# A nanobody against a Cellvibrionales heavy metal-binding domain protein

The target, a heavy metal-binding domain-containing protein from Cellvibrionales: MPFITDAQFADRTILRTIGVVQGSTVRSKSLPAELSSDHVTLPGAELVTFTADLSEARSQAVDRMKIQAFIQGANAVVSTHFNTSMIDLGATEILVYGTAVIVASPTI

The starting nanobody: QVQLQESGGGLVQAGGSLRLSCVASGRTSSDMITVWFRQAPGKERKFVAAIDRDYTIYAESVKGRFTISRDNAKNTVHLQMNSLKPEDTAVYYCHSGDDYTGDIYWGKGTQVTVSS

Structure prediction before any mutation:
Amino acid sequence: MPFITDAQFADRTILRTIGVVQGSTVRSKSLPAELSSDHVTLPGAELVTFTADLSEARSQAVDRMKIQAFIQGANAVVSTHFNTSMIDLGATEILVYGTAVIVASPTI
Amino acid sequence: QVQLQESGGGLVQAGGSLRLSCVASGRTSSDMITVWFRQAPGKERKFVAAIDRDYTIYAESVKGRFTISRDNAKNTVHLQMNSLKPEDTAVYYCHSGDDYTGDIYWGKGTQVTVSS
């Protein structure tokens, strides 16, 4: 199921709007190995473990949104937005939402 | 062109188990959403379970009894159905969507009958 941040595809027509769909995940914060007392991190260096964890959390939230859209009979999601929020006890929510739609097959 | 074929349906006693398979042919494995629906005679089609990559969702009525899984090497999605009830009697359909094109595919269905 394709999803885009724009309201329209360049190569296909929206035939029907289904409605709002969303996916979320909540992750507890872990101390990245680069920040532990046993490691030395250069200023401005990438926190690789933290990057990987957040990338997986975003992918999980996207998959949850796409499954919700597919169950409702959509074949695409438009106007997709991401939100990252800190919640109680240092947990992080990744939220994604958009508009589930039915699109024609691409012309290309 | 993707074609879906369901198998593994049949007649089973209440409390029994069945394993459904949905085999995709015509392309190598890609990121596709696959959903199992079921439809009892004279009733609307209902969601059962879905899988996208490693993420799974279940209808409340099947949680703890059914397990959806994927075998990418065989382009196959399975639905393991345990502790079957007469209410699970339906034709089971697999339904997949292509992540790139948004093209939608349906299988022909497999009958599951659970007798008391």
């Amino acid at each position: 199921m394709p999803f885009i941040t724009d309201a329209q595809f360049a190569d296909r027509t929206i035939l029907r709007t289904i409605g709002v769909v969303q996916g979320s995940t909540v992750r507890s914060k872990s101390l990245p190995a680069e920040l532990s007392s046993d490691h030395v991190t250069l200023p401005g260096a990438e926190l690789v473990t933290f990057t990987a964890d957040l990338s997986e959390a975003r992918s999980q939230a996207v998959d949850r949104m796409k499954i919700q859209a597919f169950i409702q009979g959509a074949n695409a999601v438009v106007s997709t937005h991401f939100n990252t929020s800190m919640i109680d006890l240092g947990a992080t929510e990744i939220l994604v939402y958009g508009t589930a739609v039915i699109v024609a097959s691409p012309t290309i | 062109q993707v074609q879906l074929q369901e198998s593994g349906g049949g007649l089973v006693q209440a409390g029994g188990s069945l394993r459904l398979s949905c085999v995709a042919s015509g392309r190598t494995s890609s990121d596709m959403i696959t959903v199992w629906f079921r439809q009892a005679p004279g009733k609307e089609r209902k969601f059962v379970a879905a899988i996208d990559r490693d993420y799974t969702i279940y209808a409340e009525s099947v949680k703890g009894r059914f397990t959806i899984s994927r075998d990418n090497a065989k382009n196959t999605v399975h639905l393991q159905m345990n502790s079957l009830k007469p209410e699970d009697t339906a034709v089971y359909y697999c339904h997949s969507g292509d992540d790139y094109t948004g093209d939608i595919y349906w299988g022909k269905g497999t009958q599951v009958t659970v007798s008391s």

The site centred on a helical stretch of the target, running from acidic E56 and D63 past K66 to hydrophobic I67, F70 and I71. The binder's CDR2 lay along it, CDR1 and the framework met its hydrophobic end, and CDR3 reached the target's M1 and R12. Residues are numbered sequentially along each chain, not by an antibody scheme.

All structures and binding effects here were computed, not measured. Each variant was compared with the template, the best design up to that point.

## The acidic patch and the CDR3 loop

The first variant changed Y to R at position 55, in CDR2. This form of the binder was predicted to grip the target more tightly, and it became the template. Tyrosine had hydrogen-bonded to the target's E56 and rested against S59, Q60 and D63, whereas arginine touched only S59. A positive charge may suit this acidic neighbourhood, but no salt bridge appeared, and with contacts also shifting elsewhere the cause remained unclear.

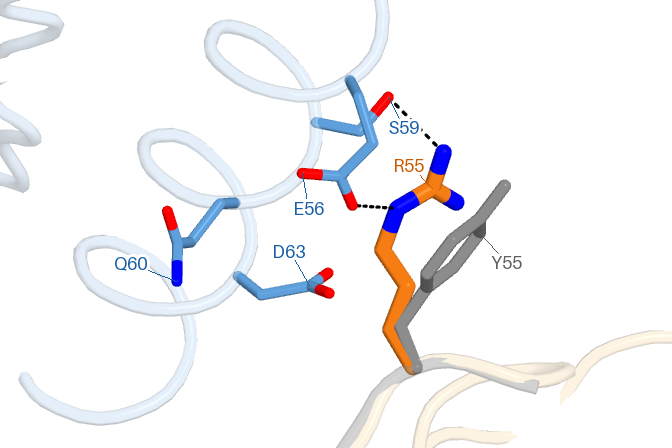
Y to R at position 55, with the old binder laid onto the new pose, the old side chain gray, the new one orange and target E56, S59, Q60 and D63 blue. In every panel, a dashed line is a polar contact in that particular model; only those that persist from model to model count as bonds in the text.

Next came Y to R at position 100, in CDR3. Per the model, this probably impaired recognition severely, leaving no reliable placement for the binder. Y100 had bonded through its backbone to the target's R12, so a second arginine may have brought like charges too close.

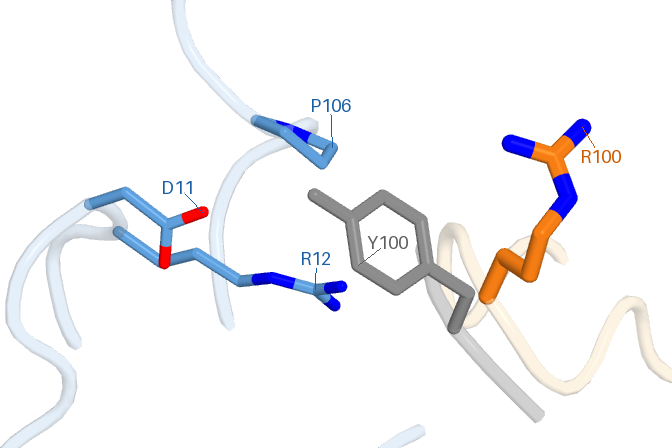
Y to R at position 100, near target D11, R12 and P106.

With G to L at position 97, predicted binding worsened sharply, and the complex could not be modelled with confidence. Glycine had only grazed the target's M1 and F70, and leucine was perhaps too long for the gap.

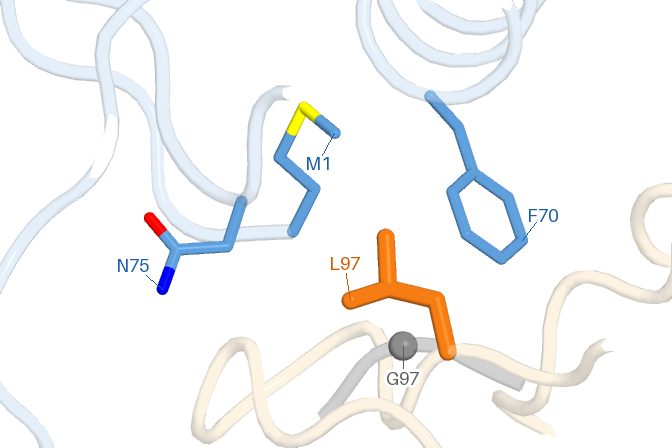
G to L at position 97, near target M1, F70 and N75.

The form with R to K at position 55 was predicted to grip far less tightly, with no dependable binding geometry. Arginine's lone contact with the target's S59 offered little explanation. Because lysine is also positive, charge alone apparently did not satisfy this position.

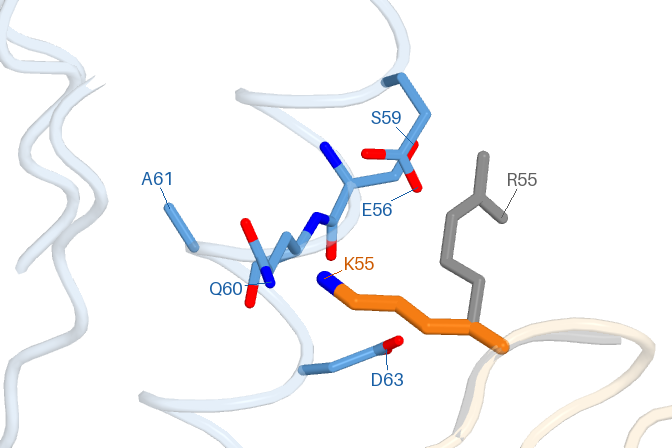
R to K at position 55, laid onto the template's pose near target E56, S59, Q60 and D63.

In the model, D to L at position 99 probably did great harm to recognition, and the binder's position became uncertain. Aspartate had formed a salt bridge with the target's K66 and a hydrogen bond to the backbone of M1. A leucine side chain can supply neither.

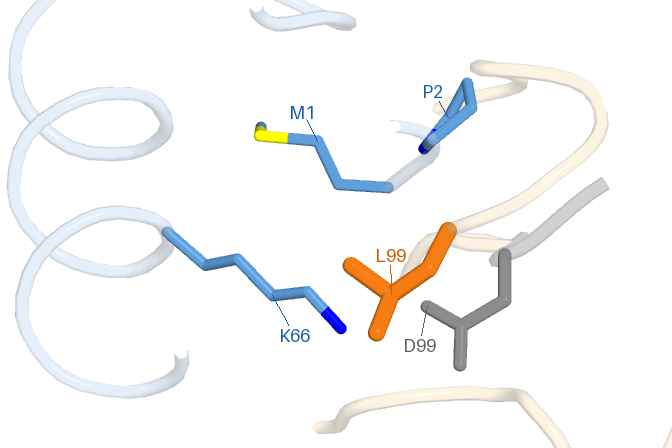
D to L at position 99, laid onto the template's pose near target M1, P2 and K66.

Computed binding with T to Y at position 101 worsened. Both residues made a backbone hydrogen bond to the target's R12 and leaned on P106. The larger ring found no new partner, and the contacts did not account for the decline.

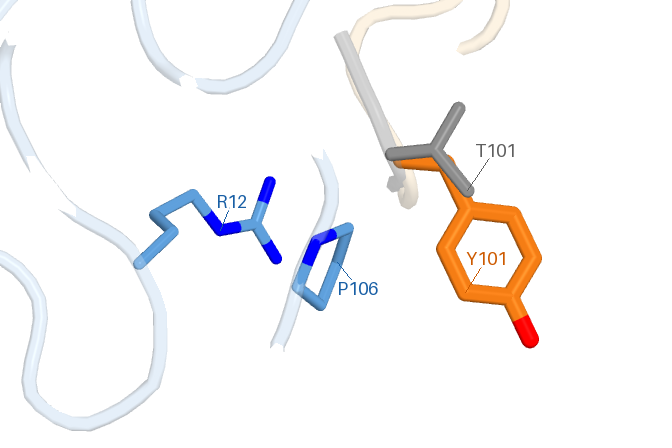
T to Y at position 101, beside target R12 and P106.

## CDR2 around the target's D63

The form with R to H at position 55 was expected to grip more tightly, and it became the template. Where arginine had touched only the target's S59, histidine hydrogen-bonded to both E56 and D63 and lay against S59, Q60 and D63. Its compact ring, with two nitrogens, plausibly served both acids, whereas the original tyrosine had bonded only to E56. The binder's R53 also gained hydrogen bonds to S59.

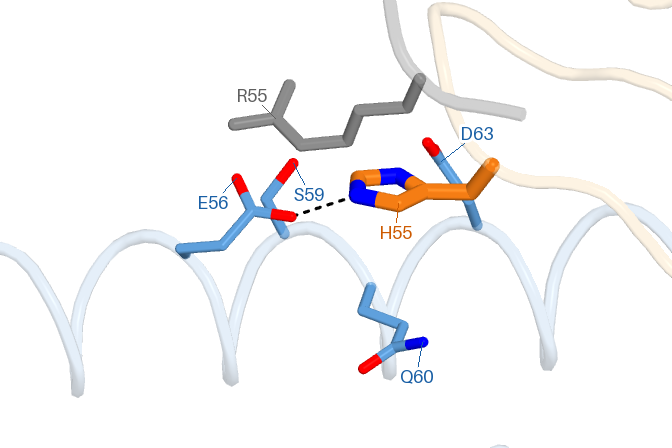
R to H at position 55, among target E56, S59, Q60 and D63.

Per the model, D to L at position 52 probably enhanced recognition, and this change too was carried forward. Aspartate had made a salt bridge with the target's K66 but sat close to the like charge of D63. Leucine nestled against D63, K66 and I67. Relief of repulsion and a better nonpolar fit seemingly outweighed the lost bridge. Elsewhere, R53 gave up its bonds to S59 and the binder's D99 gained a backbone bond to M1.

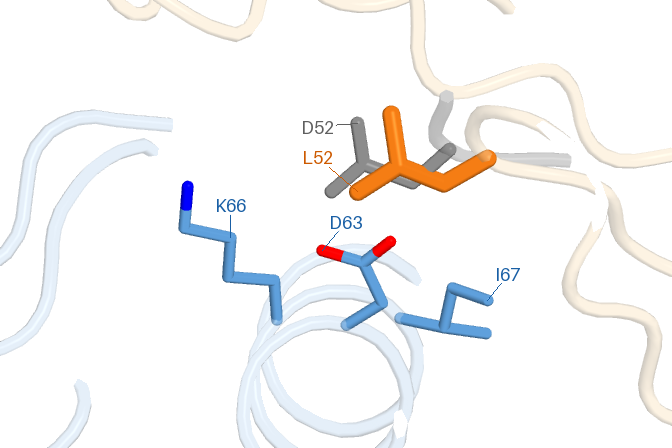
D to L at position 52, against target D63, K66 and I67.

## The surfaces near M1, K66 and F70

With D to L at position 98, modelled binding fell steeply. Aspartate had shared a backbone-to-backbone hydrogen bond with the target's M1, while leucine kept no consistent contact. The binder's D99 also lost its packing against K66. Since the missing bond belonged to the main chain, aspartate may have helped by shaping the loop.

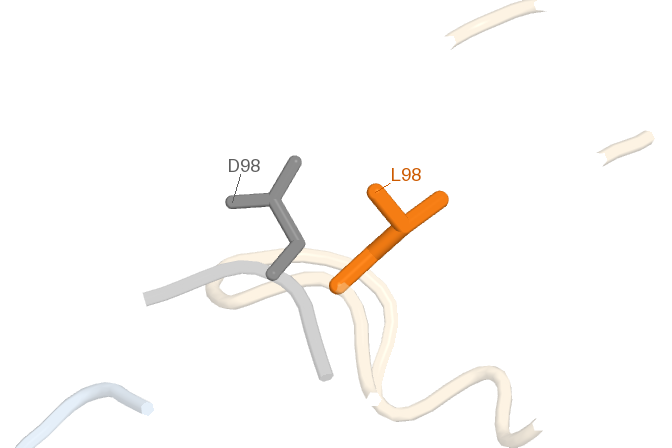
D to L at position 98, with no target residue near enough to be drawn.

The form with G to V at position 97 was predicted to grip about as tightly as the template, and it was not adopted. Valine settled against the target's F70, which glycine had merely brushed, but the added contact brought no clear benefit. Together with the leucine result on an earlier template, this suggested room for a short side chain only.

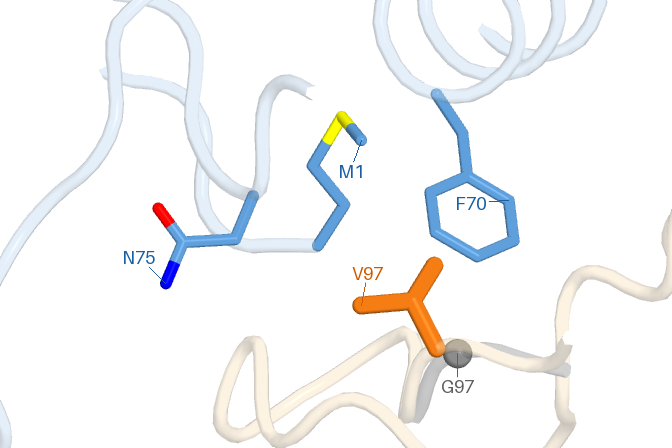
G to V at position 97, near target M1, F70 and N75.

By the model's account, L to Y at position 52 probably weakened recognition greatly. Tyrosine met the same target residues as leucine: D63, K66 and I67. However, the binder's I33 lost touch with M1, and its F37 with I71. The bulkier ring may have nudged the partners out of register.

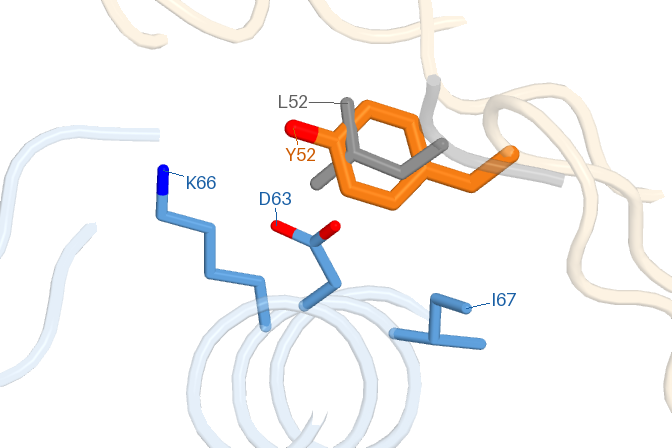
L to Y at position 52, against target D63, K66 and I67.

## Polar contacts and the helix face

Predicted binding with H to G at position 55 worsened greatly, and no trustworthy arrangement emerged. Glycine removed the ring that had bonded to the target's E56 and D63 and covered S59 and Q60. It may also have made CDR2 more flexible.

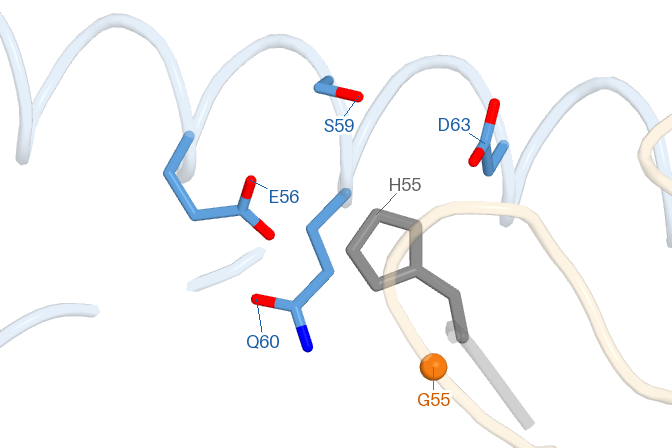
H to G at position 55, laid onto the template's pose near target E56, S59, Q60 and D63.

The form with D to K at position 99 was computed to grip far less tightly. The salt bridge to the target's K66 and the hydrogen bonds to M1 disappeared, leaving only a glancing contact with M1. The binder's D98 and I104 lost contacts too. Repulsion between the two lysines probably displaced CDR3.

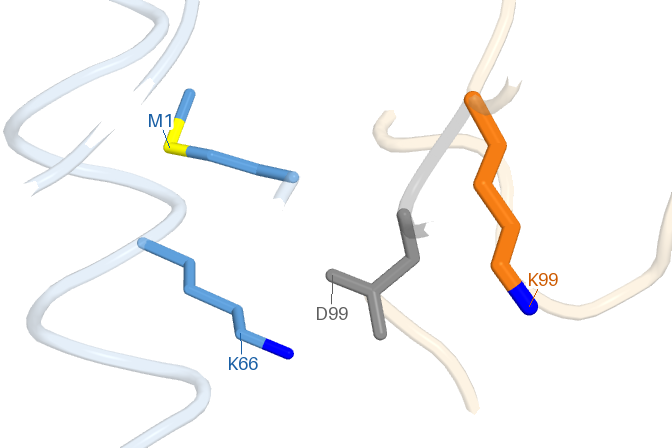
D to K at position 99, near target M1 and K66.

Per the model, I to P at position 57 probably impaired recognition. Isoleucine had spanned the target's R64 and I67, but proline reached only I67, and the binder's H55 lost its bond to E56. Proline's shorter reach and constrained backbone could both have contributed.

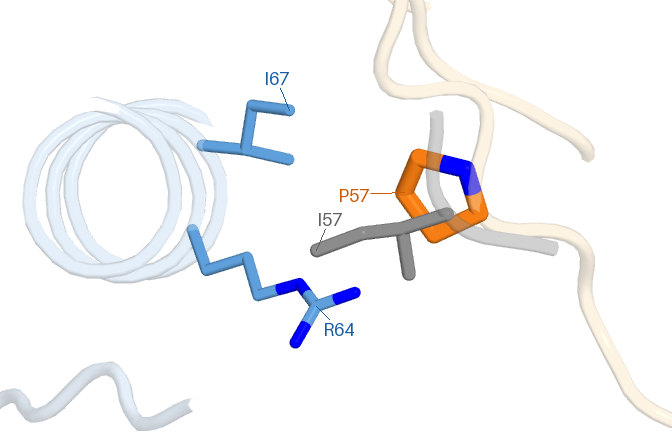
I to P at position 57, beside target R64 and I67.

Modelled binding with R to H at position 53 held about level, and the template was retained. Arginine had formed a salt bridge with the target's D63 while lying near the like charge of K66. Histidine hydrogen-bonded to D63 and rested against it, perhaps trading a weaker attraction for less repulsion.

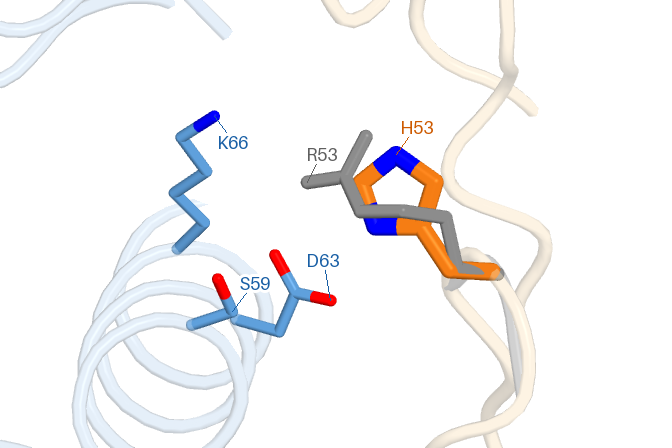
R to H at position 53, near target S59, D63 and K66.

The form with D to E at position 99 was predicted to grip less tightly. Glutamate preserved the salt bridge to the target's K66 and the bonds to M1, but no longer lay snugly against K66, and the binder's I33 lost contact with both residues. The decline was milder than with leucine or lysine, suggesting that charge mattered most and length refined the fit.

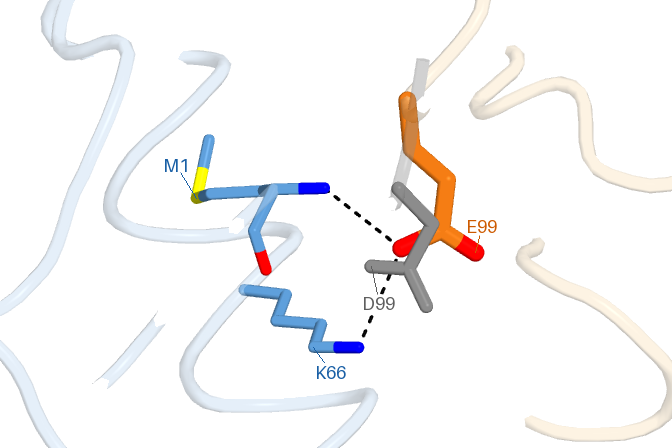
D to E at position 99, near target M1 and K66.

## What the target wanted from a binder

The best design carried two changes from the start, D to L at position 52 and Y to H at position 55. It was predicted to bind far better than the starting nanobody, with a confidently modelled interface.

Its sequence: QVQLQESGGGLVQAGGSLRLSCVASGRTSSDMITVWFRQAPGKERKFVAAILRDHTIYAESVKGRFTISRDNAKNTVHLQMNSLKPEDTAVYYCHSGDDYTGDIYWGKGTQVTVSS

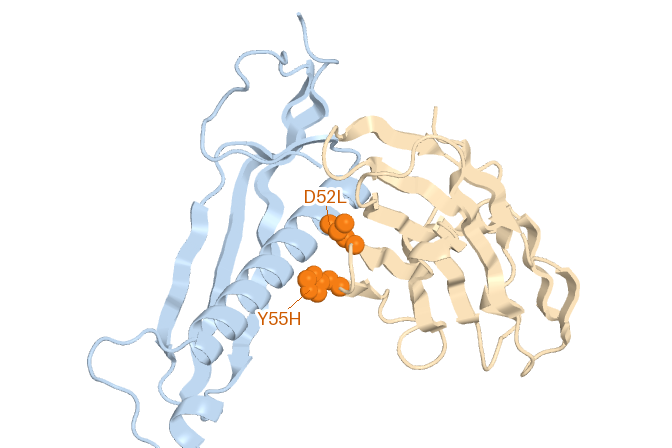
The final complex, with the target pale blue, the binder pale orange and the side chains that differ from the start shown as orange spheres.

In CDR2, the predictions favoured histidine at position 55, bonding to the target's E56 and D63, and a medium-sized nonpolar residue, leucine, at 52, against D63, K66 and I67. Position 53 accepted either arginine or histidine as a partner for D63, and isoleucine at 57 covered R64 and I67.

In CDR3, they favoured a short acid at 99 for the target's K66 and M1, aspartate at 98, glycine or valine at 97, and the original Y100 and T101. The binder's I33, V35, F37, F47, H95 and I104 covered the target's hydrophobic F70 and I71, although none of these positions was varied.

The predictions argued most strongly against lysine or glycine at 55, tyrosine at 52, leucine at 97, 98 or 99, lysine at 99 and arginine at 100. Proline at 57, glutamate at 99 and tyrosine at 101 carried smaller predicted costs.